Substitutions in a nanobody against lipoprotein LpqN

The starting design is a nanobody that meets Cellulomonas lipoprotein LpqN through all three of its CDR loops.

Target: MTRTVRFPSDAFPAFPAIELDHPQGWAPGAGVGVVLAVTKRVAPRTFQPLVGVSVARFAPGYTLQDAIDTVLASVAPLAQYSELGRADLDVLGLPGFRIEGAFVHPQVGGLVQAARITVVDHGSAVDFVQITGTCTAVQAKGTLDEIRSIQASARLG

Starting nanobody: QVQLVESGGGLVQAGGSLRLSCAASERTFRFFLMGWFRQAPGKEREFVAAIGWSGGSTDYADSVKGRFTISRDNNKNTISLQMNSLKPEDTAVYYCAAEHPLLFGVDPRSYAHWGQGTQVTVSS

The predicted pose of the binder on its target:
């Protein structure tokens, strides 16, 4: 006798439908570890700024504070990490958190990273959603505001 | 300080299977983009597979799609590469690598942290 499991189902809910807007000069991209990404067109051999969305599924009971703790732990090993700011704010129309910081990458050099996070509670599972943008410190003057605008546009579809 | 340690390499006949593992020394690596790369003698290092910190987001080189599966064990702070239907051209030193997940646009071949490699040899 065979039994069937199904995705999506009550026990295995659908992942959130997520949308981003992006300005001219950016295009949809591909990335590992992301369900959605956009990248900025830049000159050859230049670091390509990007914004990506990742989703991680957890058992019931995973909280926004758990997700915040995860993000804060993830920046601790970054070389010369310097936090530029953090705040509570709505993300995807849900309670969320943002943090921005700079660090030194061993291959690329100085980078600026902006992260916005929330959790989507389905009952049978909780999805940790992270919207992250990265550019170099040199690019930040012209690009960081674009990254922030892309992140702010994120919504459930 | 930060170390990635591969294991599970060896000799296997064509058509066989092998499972590689990579252990990270720091628990914060559970949040990193993790990947496998390989280098055959006289060739450049090439991308094999990568997995996001979520565990559900994966990518594979065309040459291994359908045969190799990357997976992640959050409890053991490890990633694994299940290699099925192995071919002689899969013979190489396999390297585990780690990158912060927010660096999707960085060349995967230039990941920030690398293991020492494990030899896989596939005989006819």
């Amino acid at each position: 006798m065979t039994r069937t499991v199904r995705f999506p189902s009550d026990a295995f809910p659908a992942f959130p439908a997520i949308e981003l807007d992006h300005p001219q000069g950016w295009a949809p991209g591909a990335g590992v570890g992301v369900v959605l990404a956009v990248t900025k067109r830049v000159a050859p051999r230049t670091f390509q700024p990007l914004v990506g969305v990742s989703v991680a599924r957890f058992a019931p009971g995973y909280t926004l504070q758990d997700a915040i703790d995860t993000v804060l732990a993830s920046v601790a090993p970054l070389a010369q990490y310097s936090e530029l700011g953090r705040a509570d704010l709505d993300v995807l129309g849900l309670p969320g958190f943002r943090i921005e910081g700079a660090f030194v990458h061993p291959q690329v050099g100085g980078l600026v990273q902006a992260a916005r996070i929330t959790v989507v509670d389905h009952g049978s599972a909780v999805d940790f959603v992270q919207i992250t943008g990265t550019c170099t410190a040199v690019q930040a003057k012209g690009t960081l505001d674009e990254i922030r605008s892309i992140q702010a546009s994120a919504r459930l579809g | 300080q930060v170390q990635l340690v591969e294991s599970g390499g060896g000799l296997v006949q064509a058509g066989g299977s092998l499972r590689l593992s990579c252990a990270a020394s720091e628990r914060t690596f559970r949040f990193f983009l993790m990947g496998w790369f390989r280098q055959a003698p006289g060739k450049e290092r090439e991308f094999v597979a990568a997995i996001g910190w979520s565990g559900g987001s994966t990518d594979y080189a065309d040459s291994v799609k359908g045969r190799f599966t990357i997976s992640r064990d959050n409890n053991k702070n490890t990633i694994s590469l299940q290699m099925n239907s192995l071919k002689p051209e899969d013979t190489a030193v396999y390297y585990c690598a780690a990158e912060h997940p927010l660096l999707f646009g960085v060349d995967p071949r230039s990941y920030a942290h690398w293991g020492q490699g494990t030899q896989v040899t596939v005989s006819s």

Numbering is sequential along each chain, with no antibody scheme applied. The nanobody's CDR1 rests against the target's helical Thr70 and Ala73, nearby Pro77, and Val32 in a loop. CDR2 reaches that same loop and the target's strand residues Ser54, Ala56 and Phe128. CDR3 lays hydrophobic side chains across the strands and also meets the target's His105 and Pro106.

Every structure and binding effect here comes from computation, not measurement. Each trial alters the nanobody and is compared with the reference, the best design so far.

1. What does Phe32Tyr + Tyr111Val do? In CDR1, Phe32 lies against target Pro77, while Tyr111 in CDR3 only grazes target Gln107. Prediction: The pair impairs binding. The variant cannot be placed reliably on the target, so the effects of the added hydroxyl and the removed ring cannot be separated.

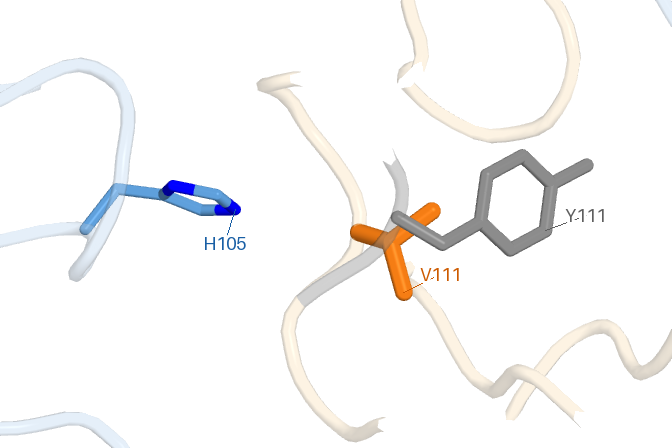
Tyr111Val near target His105, with the old side chain gray, the new one orange and target residues blue. Here and below, any dashes link polar atoms that lie close in one sampled model; the description keeps to bonds found in a majority of the models.

2. How does Ala112Glu fare? This small CDR3 residue sits against target His105 and Pro106. Prediction: The variant is a poorer binder. Its position is uncertain, and no contacts show why the longer, charged side chain is costly in this design.

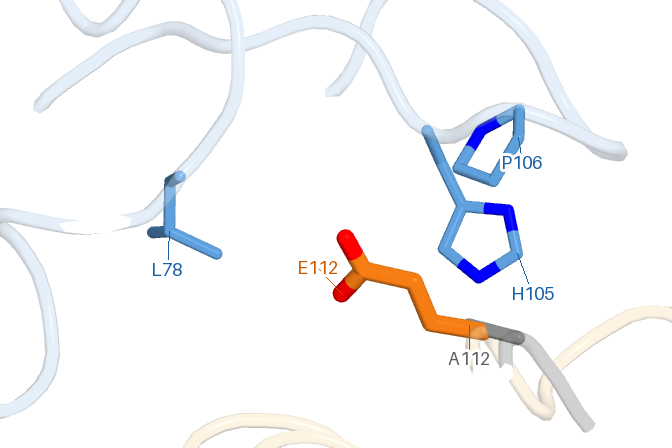
Ala112Glu with target Leu78, His105 and Pro106.

3. What follows from Glu99Asp + Phe104Arg in CDR3? Glu99 hydrogen-bonds to target His105, and Phe104 covers target Val34, Leu50 and Gly52. Prediction: The effect is negative, and no dependable binding mode emerges. A shorter acid might miss the histidine, or arginine might bring charge onto a nonpolar patch, but neither substitution is tested alone.

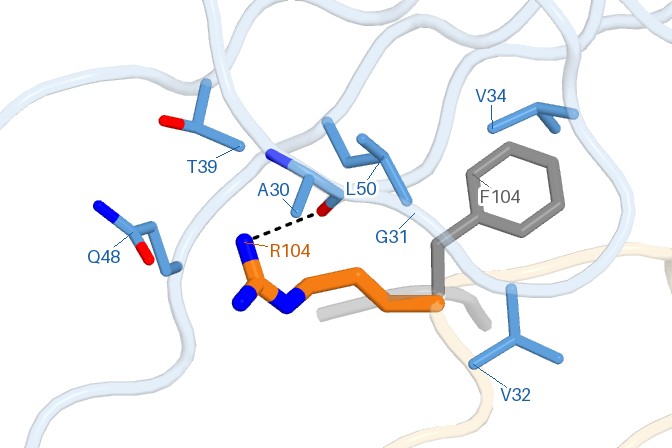
Phe104Arg with target residues including Val32, Val34 and Leu50.

4. What is the effect of Leu33Ser? In CDR1, Leu33 makes a hydrophobic contact with target Val32. Prediction: The substitution is unfavorable, leaving the nanobody without a well-defined placement. Serine offers less nonpolar surface, which may matter in the starting arrangement.

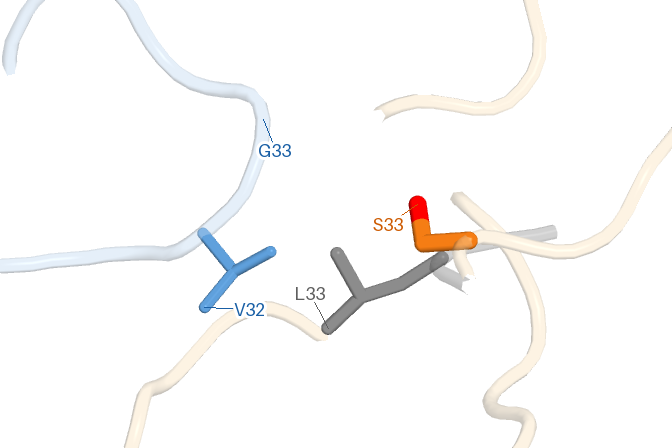
Leu33Ser beside target Val32 and Gly33.

5. How does Ser57Val + Tyr111Asp compare? Ser57 in CDR2 hydrogen-bonds to the backbone of target Gly33, and Tyr111 brushes target Gln107. Prediction: The pair is deleterious, and the modelled complex is unreliable. Valine lacks serine's bonding hydroxyl. Both unfavorable pairs involving Tyr111 also remove its ring, though neither isolates that loss.

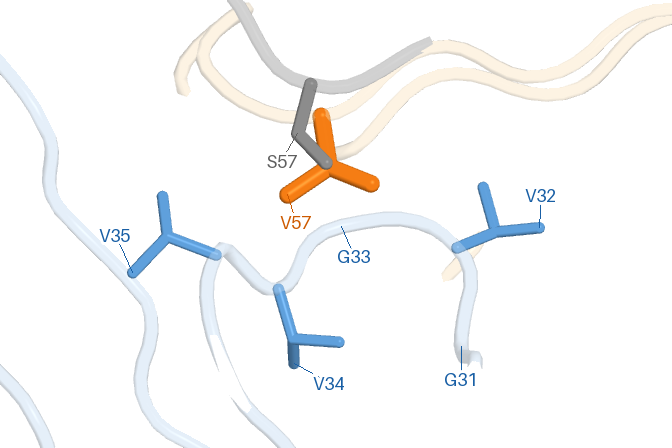
Ser57Val, overlaid on the earlier design's pose, beside target Gly31 through Val35.

6. What happens with Leu102Asp? This CDR3 leucine contacts target Gln113 and Thr132, and its backbone hydrogen-bonds to target Thr134. Prediction: Binding is impaired, with no trustworthy arrangement found. A likely reason is the cost of shielding a carboxylate from water where a nonpolar side chain lay against the strands.

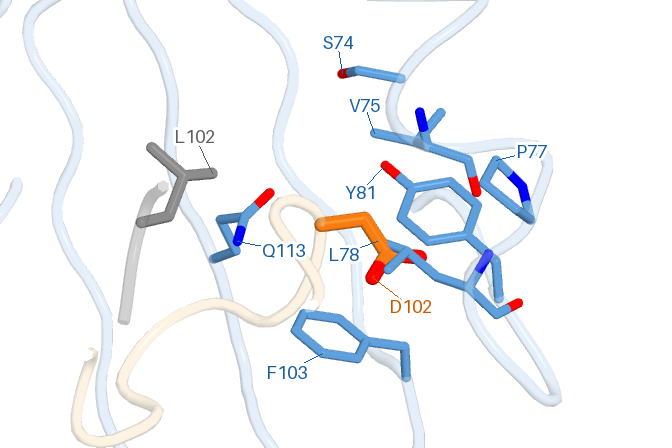
Leu102Asp, overlaid on the earlier design's pose, with target residues including Leu78, Phe103 and Gln113.

7. What does Gly52Asp bring? The nanobody's Gly52, in CDR2, only skims target Val32 and Gly33. Prediction: The effect is negative, and the variant's placement is unresolved. A charged side chain might crowd the target loop or distort CDR2. The starting design remains the reference.

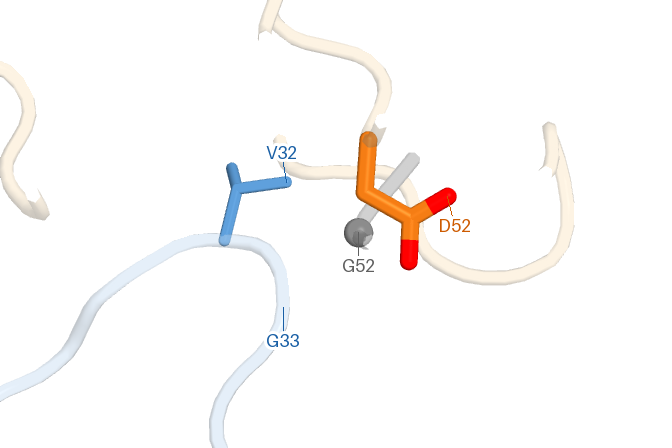
Gly52Asp next to target Val32 and Gly33.

8. How does Ser54Asn + Pro101Phe fare? The nanobody's Ser54, in CDR2, grazes target Val55, and Pro101 in CDR3 has no consistent partner. Prediction: This is a far better binder and becomes the reference. Asn54 meets target Phe58, while Phe101 lies against target Ser74 and Gln130. The nanobody shifts, bringing its framework Phe47 onto target Val32 and its Trp53 onto target Phe58 and Thr70, while its Ser57 loses the bond to target Gly33. The new ring plausibly fills space between helix and strands, but the credit belongs to the pair.

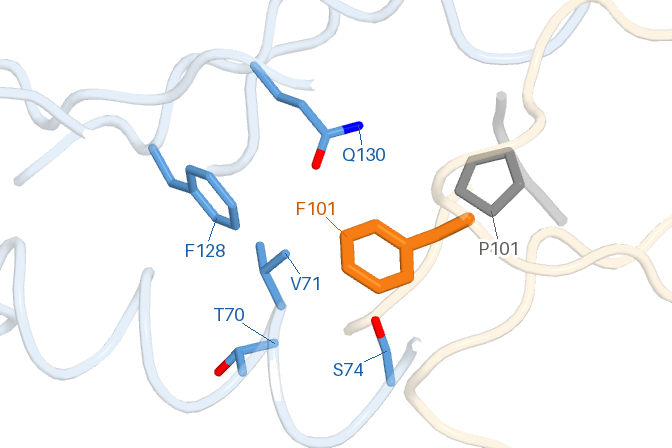
Pro101Phe with target Thr70, Val71, Ser74, Phe128 and Gln130.

9. What is the effect of Glu99Arg? In the reference, Glu99 still hydrogen-bonds to target His105. Prediction: The substitution is strongly deleterious, and no credible complex results. It reverses the charge and lengthens the side chain, so arginine may lose the histidine bond without finding room for an alternative in this design.

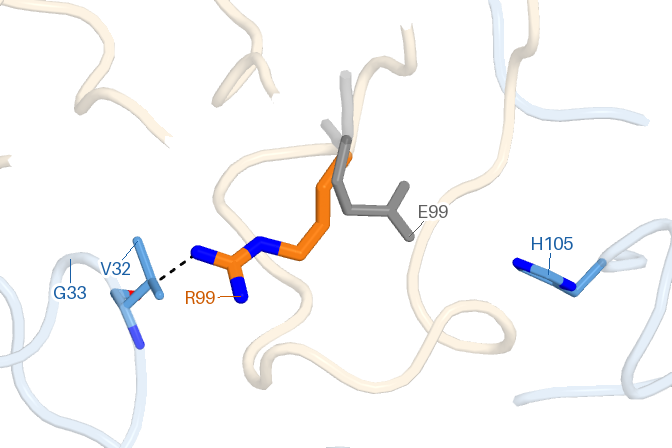
Glu99Arg with target Val32, Gly33 and His105.

10. What follows from Phe104Gly? The ring now spreads over target Gly33, Val34, Gly52, Val53, Ser54, Gln130 and Thr132. Prediction: The variant is a much poorer binder, with no settled position. This design probably depends on the ring's broad coverage, which glycine cannot supply.

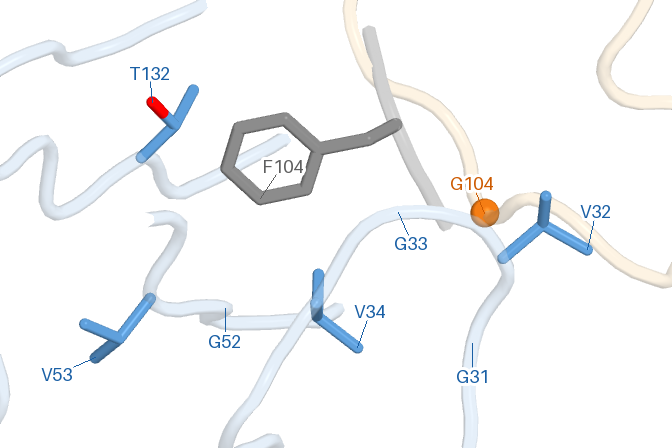
Phe104Gly, overlaid on the earlier design's pose, with target residues including Val34, Gly52 and Thr132.

11. What does Leu33Ser do in the present reference? Leu33 still touches target Val32. Prediction: It improves binding and is carried forward. Ser33 has no steady partner, but the nanobody's Leu103 gains contact with target Gln113. The reversal from trial 4 may reflect the shifted arrangement: with the nanobody's Phe47 now on target Val32, leucine could be redundant or in the way.

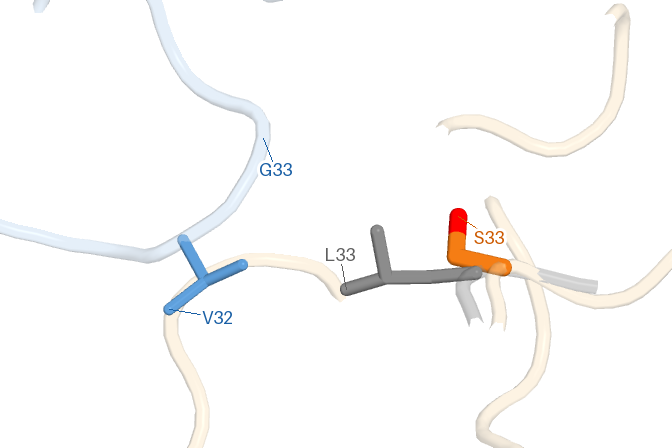
Leu33Ser with target Val32 and Gly33.

12. How does Glu99Arg fare alongside Ser33? Glu99 is again hydrogen-bonded to target His105. Prediction: The effect is positive, and this variant becomes the reference. Arg99 bonds instead to the backbone of target Val32. The nanobody's Asp59 gains contact with that valine and its Val106 with target Ala30 and Gly31, while its Leu103 leaves target Phe103 and Gln113. Only position 33 differs from trial 9, suggesting that serine makes room for arginine to reach a backbone carbonyl.

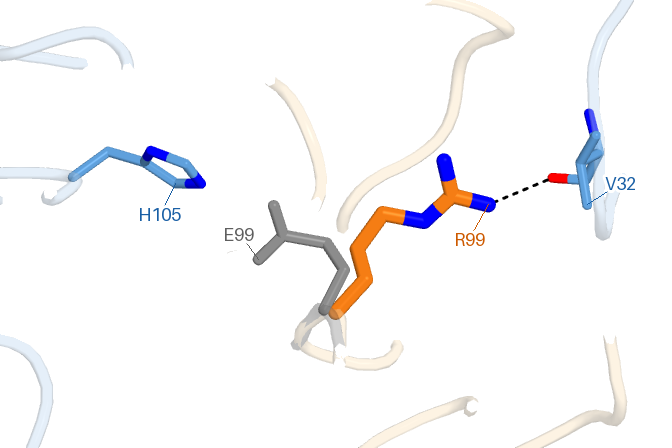
Glu99Arg with target Val32 and His105.

13. What does Ser110Thr + Ala112Glu do in CDR3? The backbone of Ser110 hydrogen-bonds to target His105. Ala112 touches target His105 and Pro106, and its backbone bonds to target Gln107. Prediction: The pair is neutral and is not kept. These contacts persist, and the nanobody's Leu102 adds a backbone bond to target Gln113. Bonds made by the main chain may tolerate side-chain changes, though the contacts do not explain why Glu112 was costly in trial 2.

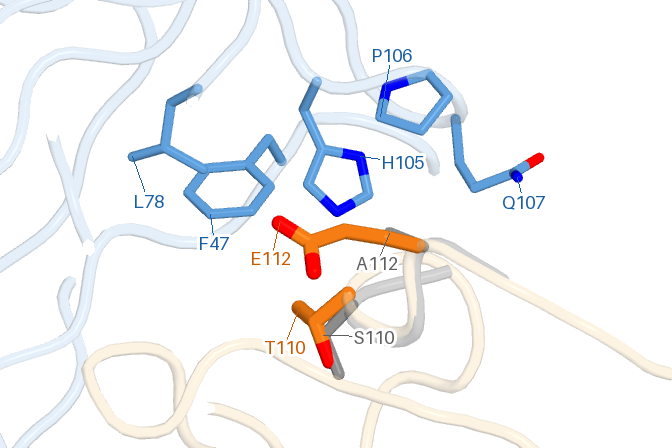
Ala112Glu and Ser110Thr with target residues including His105, Pro106 and Gln107.

14. What is the effect of Phe104Gly in this setting? The ring covers target Val34, Leu50, Gly52, Ser54, Gln130 and Thr132. Prediction: Binding is about unchanged, and the reference keeps phenylalanine. Gly104 only skims target Val32, Val34 and Leu50. The nanobody's Gly105 gains a backbone-to-backbone bond with target Val32 and its Phe101 gains contact with target Gln130, while its Asn54 loses a bond to the backbone of target Arg57. Ser33 and Arg99, absent in trial 10, may steady the interface enough for such adjustments to offset the missing ring.

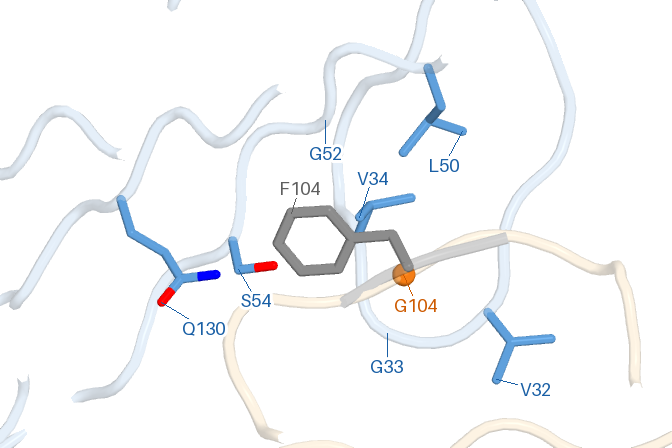
Phe104Gly with target residues including Val32, Val34, Leu50 and Gln130.

15. How does His100Thr compare? This CDR3 histidine hydrogen-bonds to both the side chain and backbone of target Ser74, and leans on target Leu78. Prediction: The substitution is highly unfavorable, leaving no reliable binding mode, and is not kept. Threonine is probably too short to reproduce the ring's combination of hydrogen bonding and packing at the helix.

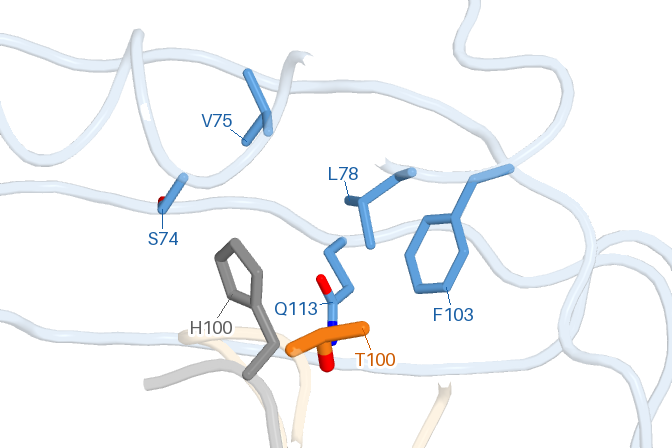
His100Thr with target residues including Ser74, Val75 and Leu78.

The best design comes from trial 12 and carries Leu33Ser + Ser54Asn + Glu99Arg + Pro101Phe. It is a far better predicted binder than the start, with a confidently modelled interface.

Final nanobody: QVQLVESGGGLVQAGGSLRLSCAASERTFRFFSMGWFRQAPGKEREFVAAIGWNGGSTDYADSVKGRFTISRDNNKNTISLQMNSLKPEDTAVYYCAARHFLLFGVDPRSYAHWGQGTQVTVSS

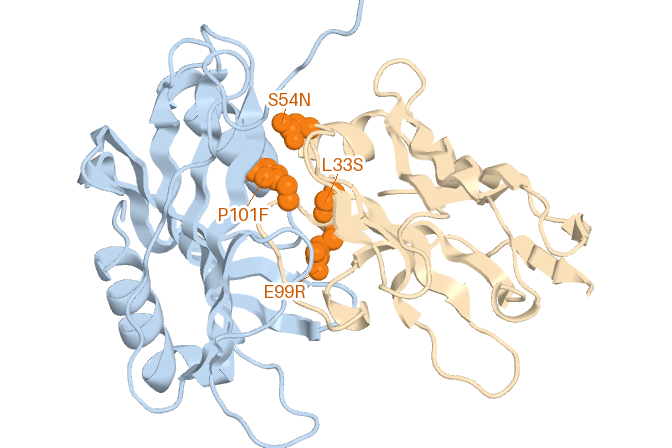
The final complex, with the target pale blue, the nanobody pale orange and side chains that differ from the start as orange spheres.

Against this target, the predictions favor rings at the boundary between helix and strands. The nanobody's His100 bonds to target Ser74, and its Phe101 contacts target Thr70, Val71, Ser74 and Phe128. In CDR2, Trp53 covers target Ala56, Phe58, Thr70 and Phe128, and Asn54 bonds to the backbone of target Arg57. Phe101 and Asn54 are supported only as a pair.

Across the strands, the modelled interface uses the nanobody's nonpolar Leu102, Leu103 and Phe104, although the last can give way to glycine once Ser33 and Arg99 are present. The target loop around Val32 takes hydrophobic contact from the nanobody's Phe47 and Val106, and its backbone takes hydrogen bonds from Arg99 and Asp59. Nanobody positions 110 and 112 bond through their main chain and appear more tolerant in the final design.

The predictions disfavor threonine at nanobody position 100, aspartate at 52 or 102 (both tried only in the starting design), and arginine at 99 while leucine occupies 33. The favored combination is small Ser33 with long Arg99, in a design that already carries Asn54 and Phe101.